The target is a bacterial ESAT-6-like protein.

Target sequence: MDEIRADYDRLENLANQFANQSQAIQQMLQKVRGAMDPLQNGGWIGRGSDSFFSEMQSEVLPASQRLQEALDEASRVTKQIVQTVKQAEEEASSPFRAS

Starting minibinder sequence: MIEEFIELFKNLKKGVEELFEIAEESDGEAGEALKDSRPSIIKAILKAAEANLKAFDEDEEAKEEFKKFVEYFKKKEEKIEEEE

The predicted pose of the binder on its target:
Amino acid sequence: MDEIRADYDRLENLANQFANQSQAIQQMLQKVRGAMDPLQNGGWIGRGSDSFFSEMQSEVLPASQRLQEALDEASRVTKQIVQTVKQAEEEASSPFRAS
Amino acid sequence: MIEEFIELFKNLKKGVEELFEIAEESDGEAGEALKDSRPSIIKAILKAAEANLKAFDEDEEAKEEFKKFVEYFKKKEEKIEEEE
């Protein structure tokens, strides 16, 4: 019982870590997009800046958005697994339902 | 910005290690569901790490860090495939 409860705490912590990382990615994407928009209007135009800007727009931001979505889903699935197993385990451990 | 990306991948590495450990320690439907969740997470992380490697290609320190992350997560992906 206590060992199983500890394992579920690890799973809940892992799910929260995935959600926290997804939130961190979302905040980072907002900061990057915010920094890039004014520089496009104000002339952040240079060969090195154009290459970096292009890679951020075409590769890093889209891949990071997909990662954020995957982490959100992993968090939800992990929490759902925990709830399903906790419920079944609580019913099995009841003396009157002693299965 | 670069430092924020590097810290993100360090934390993802820790989370992936824990996921692998819990999946191996868990039996039944919970264990199988955790194992099944690993490939999509790994693939998404790899795509993001490879994008960062390409984007920060002129910063040698960042490039080395992202190379290490790509290699780490590729080995995790290979481990999943070998389990079948």

Every structure and outcome here is a computer prediction, and none has been confirmed by experiment.

## Variant 1: N52→G

Binder N52, in helix 2, only grazes target V60. From what the model says, N52→G likely diminishes binding, so the starting design stays. Glycine keeps that faint contact, and binder I22 even picks up target L14. The contacts don't explain the drop, but glycine's flexibility may destabilize the helix.

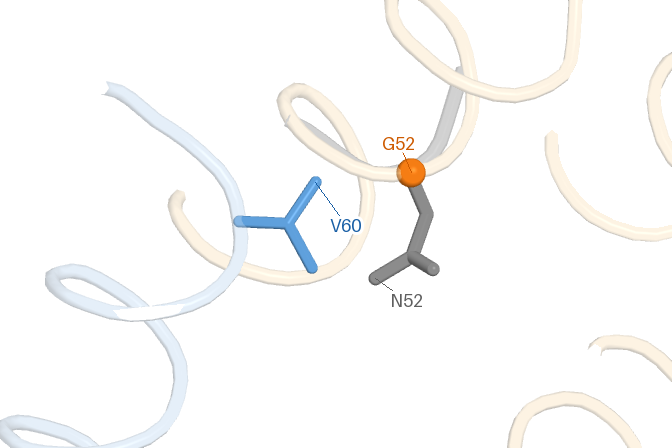
N52→G beside target V60, with the old side chain in gray, the new one in orange and target residues in blue. Here and below, any dashes link polar atoms that lie close in one sampled model; the text counts only contacts that most of the models share.

## Variant 2: E4→I + E25→S

In binder helix 1, E4 brushes target M28 and K31, while E25 forms a salt bridge with target R10 and sits near the like-charged D7. With E4→I + E25→S, the predicted interaction weakens. Binder I4 settles against target M28, but S25 hardly reaches target R10. Losing the salt bridge may outweigh the added hydrophobic contact.

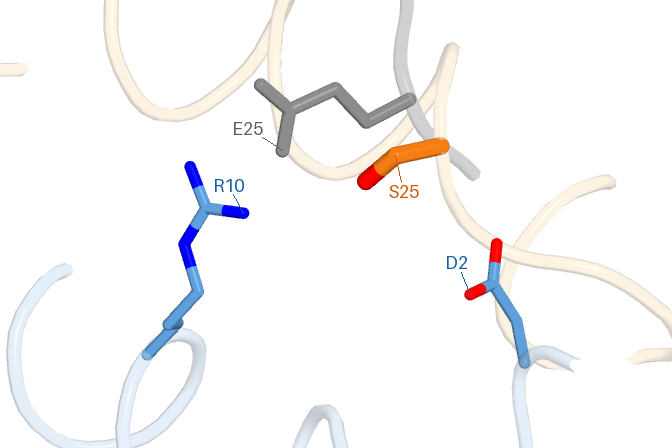
E25→S with target D2 and R10.

## Variant 3: I41→L

Binder I41, in helix 2, rests against target F18 and A74. The predicted change in binding for I41→L is an increase, making this the best design so far. Leucine keeps target F18 and trades A74 for A70 and L71, while a like-charge encounter between binder K47 and target R66 disappears. Leucine branches farther from the backbone than isoleucine, which probably suits this hydrophobic patch.

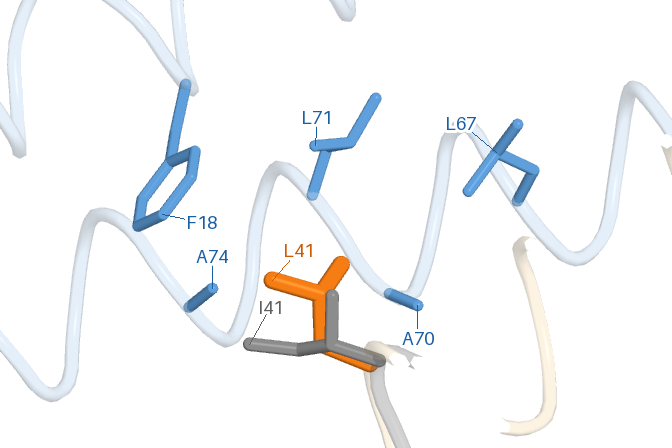
I41→L among target F18, L67, A70, L71 and A74.

## Variant 4: L41→Y

Binder L41 now sits against target F18, A70 and L71. Carrying L41→Y, the binder is expected to underperform the best design so far. Tyrosine holds target F18 and L71 but loses A70, and binder L19 comes away from target F18. The ring may be too bulky for the space.

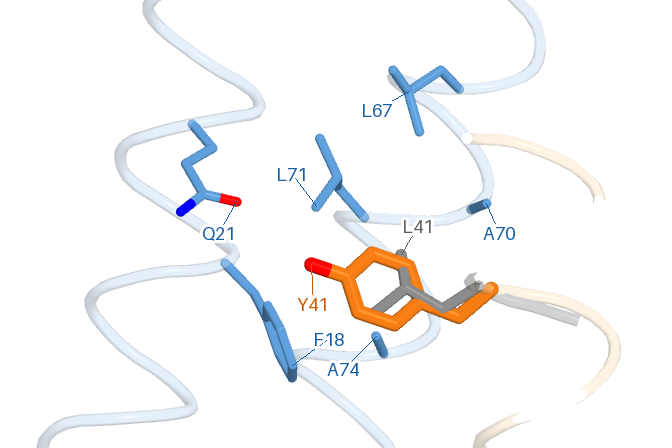
L41→Y among target F18, Q21, L67, A70, L71 and A74.

## Variant 5: A55→L

Binder A55, in helix 2, lightly touches target F52, E55, M56 and V60. Placed in the best design so far, A55→L seems unfavorable to predicted binding. Leucine makes only glancing contacts. Binder N52 gains a hydrogen bond to target S64, but binder F5, A48 and F56 lose target V60, A63 and F52, respectively. In this setting, the larger side chain may push its neighbors off the surface.

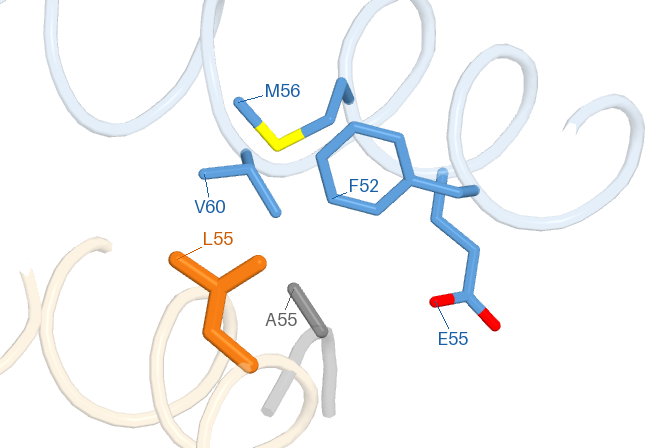
A55→L with target F52, E55, M56 and V60.

## Variant 6: L8→Q + A55→L

Binder L8, in helix 1, leans on target I25, and A55 skims the target patch around M56. In silico, L8→Q + A55→L should lower affinity. Binder L55 now fits snugly against target F52, M56 and V60, but Q8 only brushes the target. Binder F5 and A48 again lose contacts, and a salt bridge from binder E4 to target K31 breaks. The gain at position 55 apparently cannot cover these losses.

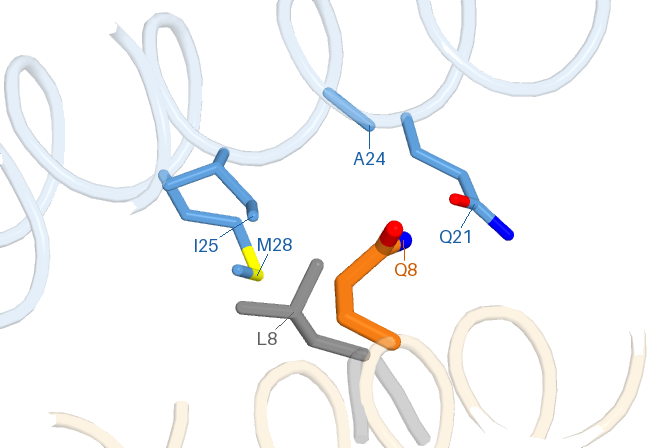
L8→Q with target Q21, A24, I25 and M28.

## Variant 7: L8→K + E18→Q + E29→I + F56→Y

Binder L8 contacts target I25, and binder E18 pairs with target R10 while touching L14. In binder helix 2, E29 has no steady partner and F56 meets target F52. The model suggests that these four substitutions diminish binding.

The binder shifts on the target. Its K8 lies against target Q21 and I25, I29 skims the surface near target V85, and Y56 moves to target V60. The salt bridges from binder positions 4 and 18 both vanish, which may contribute, though no single substitution can be blamed.

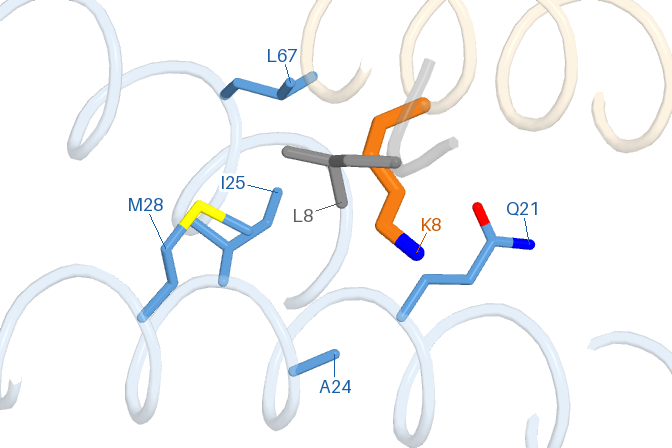
L8→K with target Q21, A24, I25, M28 and L67.

## Variant 8: L12→Q + E18→G + I45→M + F56→H

In binder helix 1, L12 touches target Q21 and L71, and E18 pairs with target R10. In helix 2, I45 and F56 rest on target L67 and F52, respectively. These substitutions together undermine the modelled interaction. Binder M45 and H56 keep their partners, but Q12 loses target L71 and G18 gives up the salt bridge. Those losses, plus another glycine in a helix, could account for the decline.

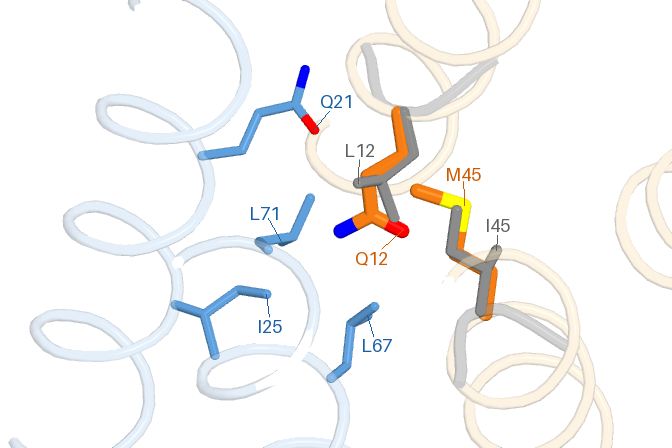
L12→Q and I45→M with target Q21, I25, L67 and L71.

## Variant 9: E4→F + L12→T + G15→I + I45→M

Binder E4 pairs with target K31, L12 touches target Q21 and L71, and I45 meets target L67. Binder G15, in helix 1, sits loosely over target L14, Q17 and F18. The computed change in binding for this set is a large decrease.

Binder F4 trades the salt bridge for target M28, T12 hydrogen-bonds to target Q21, I15 nestles against target Q17, F18 and Q21, and M45 keeps target L67. These contacts look reasonable and don't explain so steep a fall.

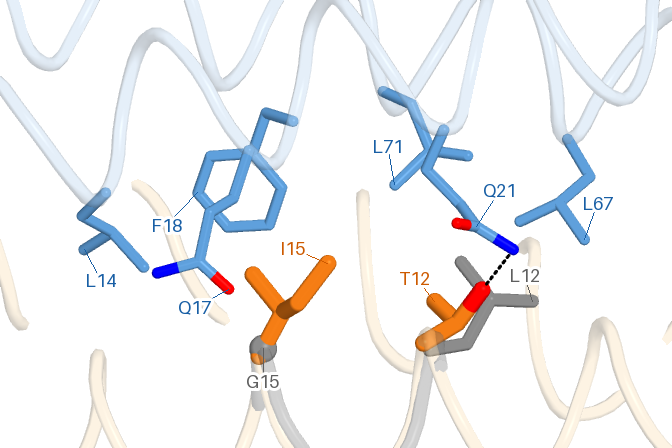
G15→I and L12→T with target L14, Q17, F18, Q21, L67 and L71.

## Variant 10: N52→G with L41

Binder N52 still only grazes target V60, now in the design containing L41. With N52→G, this binder is predicted to fall far short of the best design so far. The model cannot place it on the target with confidence, so there are no contacts to interpret. Both glycine results fit the idea that this position needs to hold a firm helix.

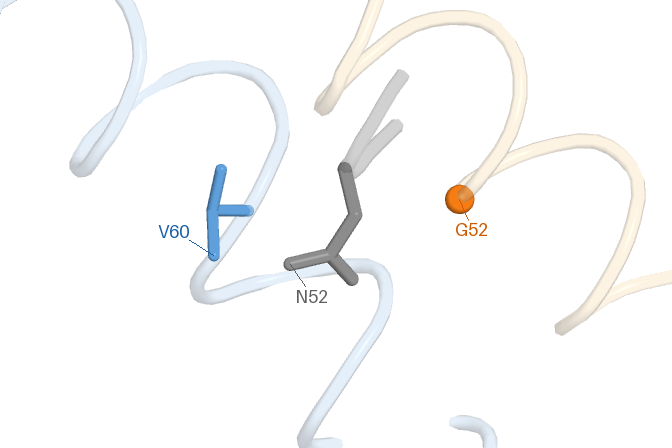
N52→G near target V60.

## Variant 11: L19→R

Binder L19, in helix 1, lies against target L14 and F18. It seems that L19→R is unfavorable to predicted binding. Arginine reaches the same residues, so the explanation may be chemical: it brings a charge to a hydrophobic patch without gaining a salt bridge.

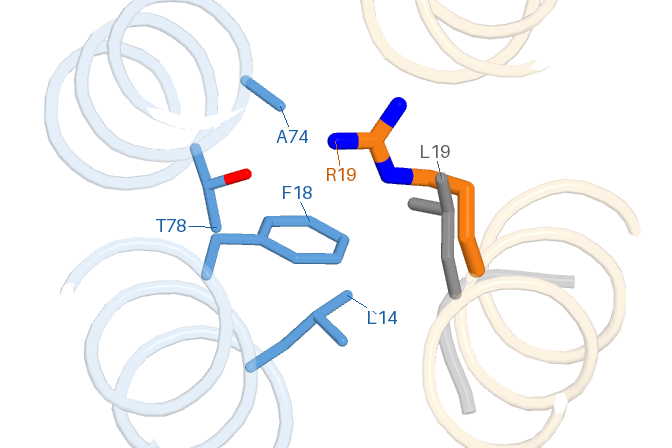
L19→R with target L14, F18, A74 and T78.

## Variant 12: L12→T + G15→I + E18→L + A55→L

Binder L12 touches target Q21 and L71, and E18 engages target R10 and L14. Binder G15 and A55 make only light contacts, around target F18 and M56 respectively. In silico, these substitutions should raise affinity, and all four enter the best design so far.

Binder T12 hydrogen-bonds to target Q21, I15 covers target Q17, F18 and Q21, and L55 seats against target F52, M56 and V60. Binder L18 keeps target L14 without the salt bridge, while L8 gains target A24, M28 and a backbone hydrogen bond with Q21. Filling two loose spots may help, but the credit belongs to the combination: A55→L fared worse alone, as did L12→T + G15→I with other partners.

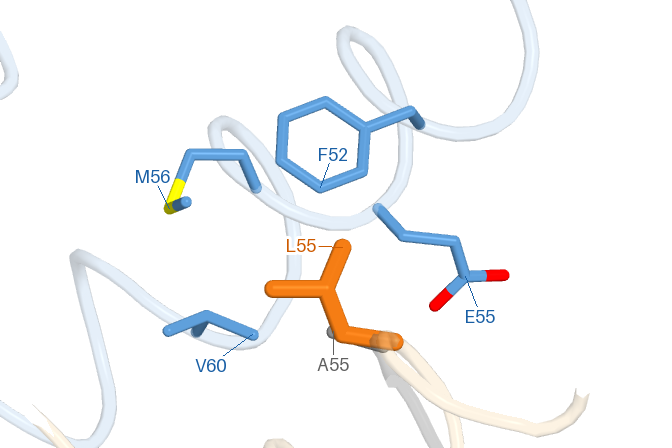
A55→L with target F52, E55, M56 and V60.

## Variant 13: E4→L + L8→V + L41→R + A44→M

Binder E4 pairs with target K31, and L8 spans target A24, I25 and M28. In helix 2, L41 occupies the target's F18, A70 and L71 patch, and A44 touches target L67. According to the model, this set likely diminishes binding sharply.

Binder L4 swaps the salt bridge for target M28, V8 loses target A24, and M44 moves to target R66 and A70. Binder R41 hydrogen-bonds to target T78 and the A74 backbone, but leaves A70 and L71. A charge in this hydrophobic spot is a plausible culprit, though it is not tested alone.

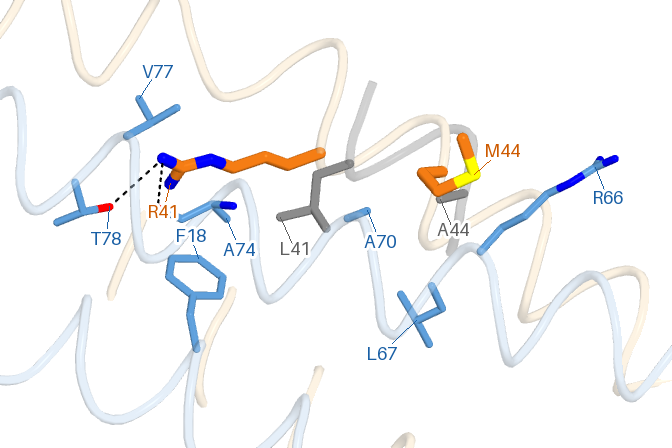
L41→R and A44→M with target F18, R66, L67, A70, A74, V77 and T78.

## Variant 14: E4→M + L8→F + N11→Q + E29→A

Binder E4 pairs with target K31, L8 spans target A24, I25 and M28, N11 hydrogen-bonds to target Q21, and E29 grazes target T84. These substitutions leave the predicted interaction essentially undisturbed and are not kept. Binder M4 meets target M28 and F8 reaches target L67, while Q11 loses the hydrogen bond and A29 has no steady partner. Hydrophobic gains may roughly cancel polar losses.

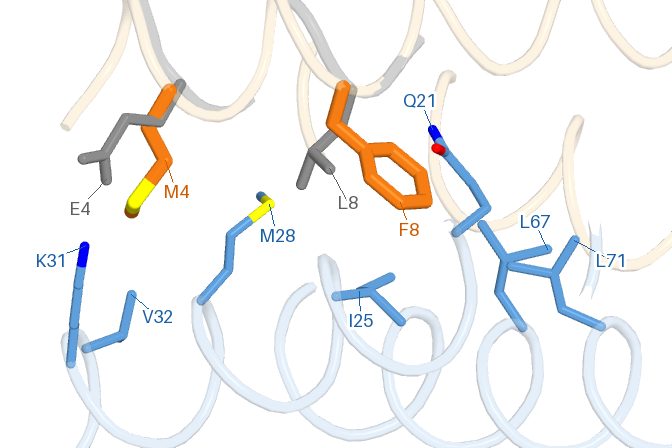
L8→F and E4→M with target Q21, I25, M28, K31, V32, L67 and L71.

## Variant 15: I15→Y + L18→V

Binder I15 covers target Q17, F18 and Q21, and binder L18 touches target L14. For I15→Y + L18→V, the predicted change in binding is a decrease. Both positions keep their partners, and tyrosine adds a hydrogen bond to target Q17, but binder I22 loses target L14. The bulkier ring or valine's weaker helix preference might disturb the fit.

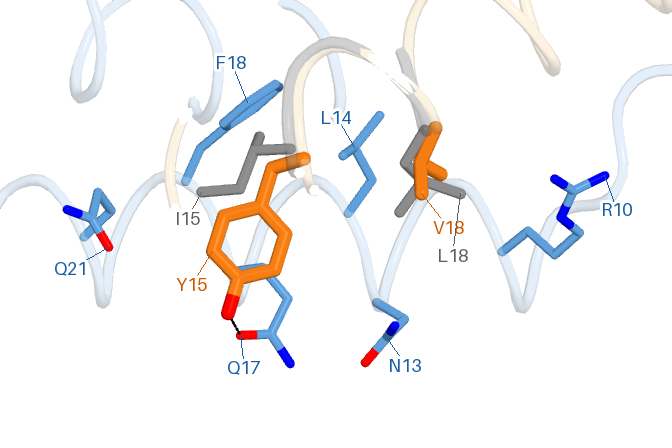
I15→Y and L18→V with target R10, N13, L14, Q17, F18 and Q21.

## Variant 16: E29→L + A51→L

In binder helix 2, E29 grazes target T84 and A51 sits against target E59 and V60. A binder carrying E29→L + A51→L is expected to roughly match the best design so far, which stays in place. Binder L29 finds no steady partner, L51 keeps only target E59, and F56 regains target F52. The extra bulk appears to bury little new surface.

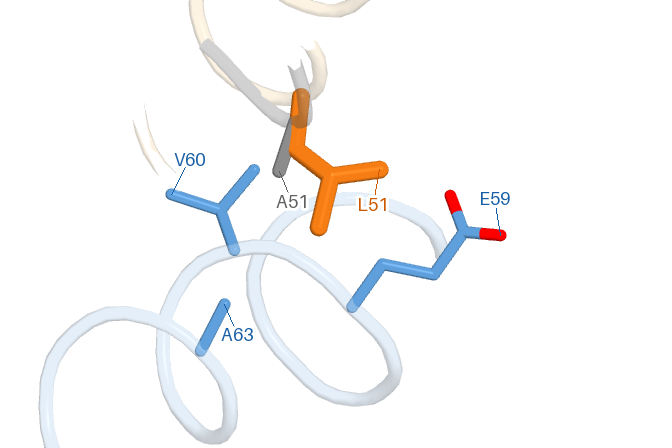
A51→L with target E59, V60 and A63.

## Variant 17: F5→E + A48→Y

Binder F5, in helix 1, rests on target M28 and V32, and A48, in helix 2, on target A63 and L67. In the model, F5→E + A48→Y appears unfavorable to binding. Binder Y48 adds target S64, but E5 loses target V32. Putting a charge where an aromatic ring met a hydrophobic surface is a likely cost, though tyrosine could also crowd its site.

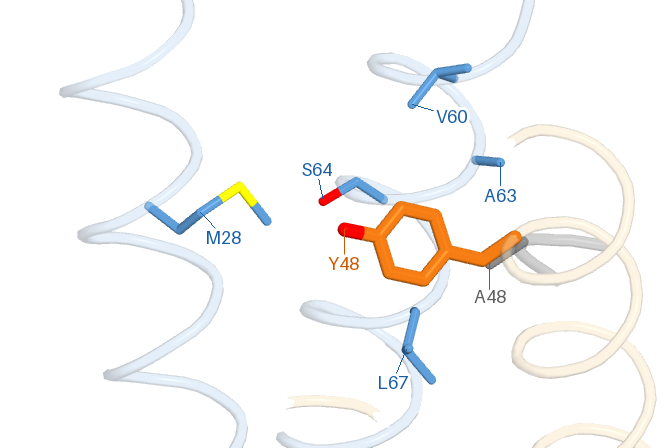
A48→Y with target M28, V60, A63, S64 and L67.

## Variant 18: E4→D + N11→E + A51→K + L55→A

Binder E4 and N11 make polar contacts with target K31 and Q21, respectively. Binder A51 touches target E59 and V60, and L55 sits on target F52, M56 and V60. In silico, this set should lower affinity greatly.

The binder docks differently: its D4 meets target L39, E11 meets target K31, K51 pairs with target E55, and A55 lands on target S49. Removing a hydrophobic anchor while adding charges may make the original arrangement less favorable.

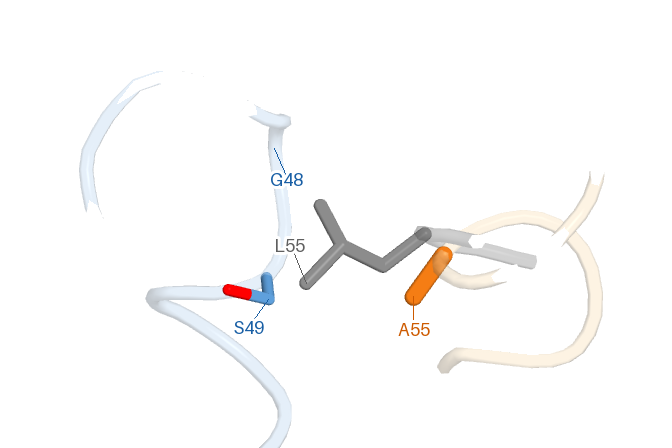
L55→A with target G48 and S49, with the old binder laid onto the new pose.

## Variant 19: E4→W + L8→Q

Binder E4 pairs with target K31, while L8 spans target A24, I25 and M28 and has a backbone hydrogen bond with Q21. From what the model says, E4→W + L8→Q likely enhances binding, and both substitutions are kept.

Binder W4 spreads across target M28, K31 and V32, plausibly making up for the lost salt bridge. Binder Q8 preserves leucine's contacts and adds a hydrogen bond to target Q21. Glutamine made only faint contacts here in variant 6, so its fit probably depends on its neighbors.

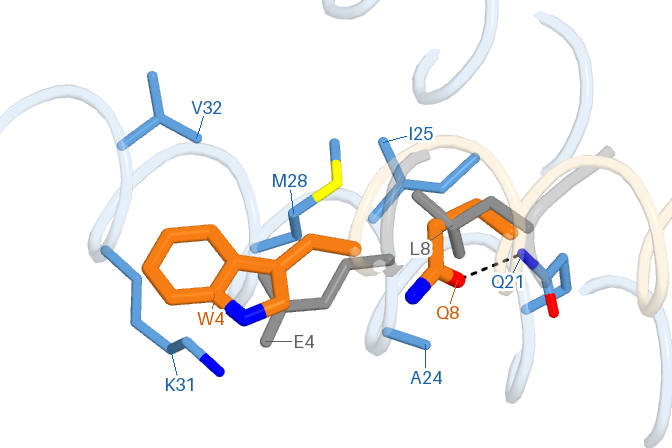
L8→Q and E4→W with target Q21, A24, I25, M28, K31 and V32.

## The final design

Variant 19 is the best overall, carrying E4→W + L8→Q + L12→T + G15→I + E18→L + I41→L + A55→L. It is predicted to bind far better than the starting design, with a confidently modelled interface.

Final sequence: MIEWFIEQFKNTKKIVELLFEIAEESDGEAGEALKDSRPSLIKAILKAAEANLKLFDEDEEAKEEFKKFVEYFKKKEEKIEEEE

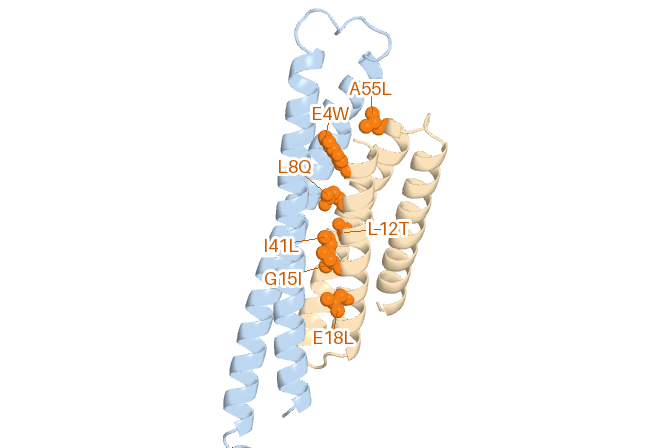
The final complex, with the target in pale blue, the binder in pale orange and side chains that differ from the start as orange spheres.

## What this target wants

The predictions favor two binder helices covering a long, mostly hydrophobic surface. At one end, the binder's aromatic W4 and F5 cover target M28 and V32, while its L55 and F56 meet the target patch around F52. Farther along, aliphatic side chains at binder positions 15, 18, 19, 22 and 41 cover target L14 and F18. Leucine at 41 is the only gain shown by a substitution made alone. Binder A44, I45 and A48 line target L67, and variants that enlarge either alanine fare worse, though always alongside other substitutions.

Polar side chains are favored where they have partners: binder Q8 and T12 hydrogen-bond to target Q21, and binder E21 and E25 pair with target R10. The salt bridges from binder positions 4 and 18 can be given up in the right combination.

The predictions argue against glycine at binder position 52, tyrosine at 41 and arginine at 19, and less directly against charges at 5 and 41. They also favor judging substitutions together, since L8→Q, L12→T, G15→I and A55→L all appear in poorer variants before earning a place in the final design.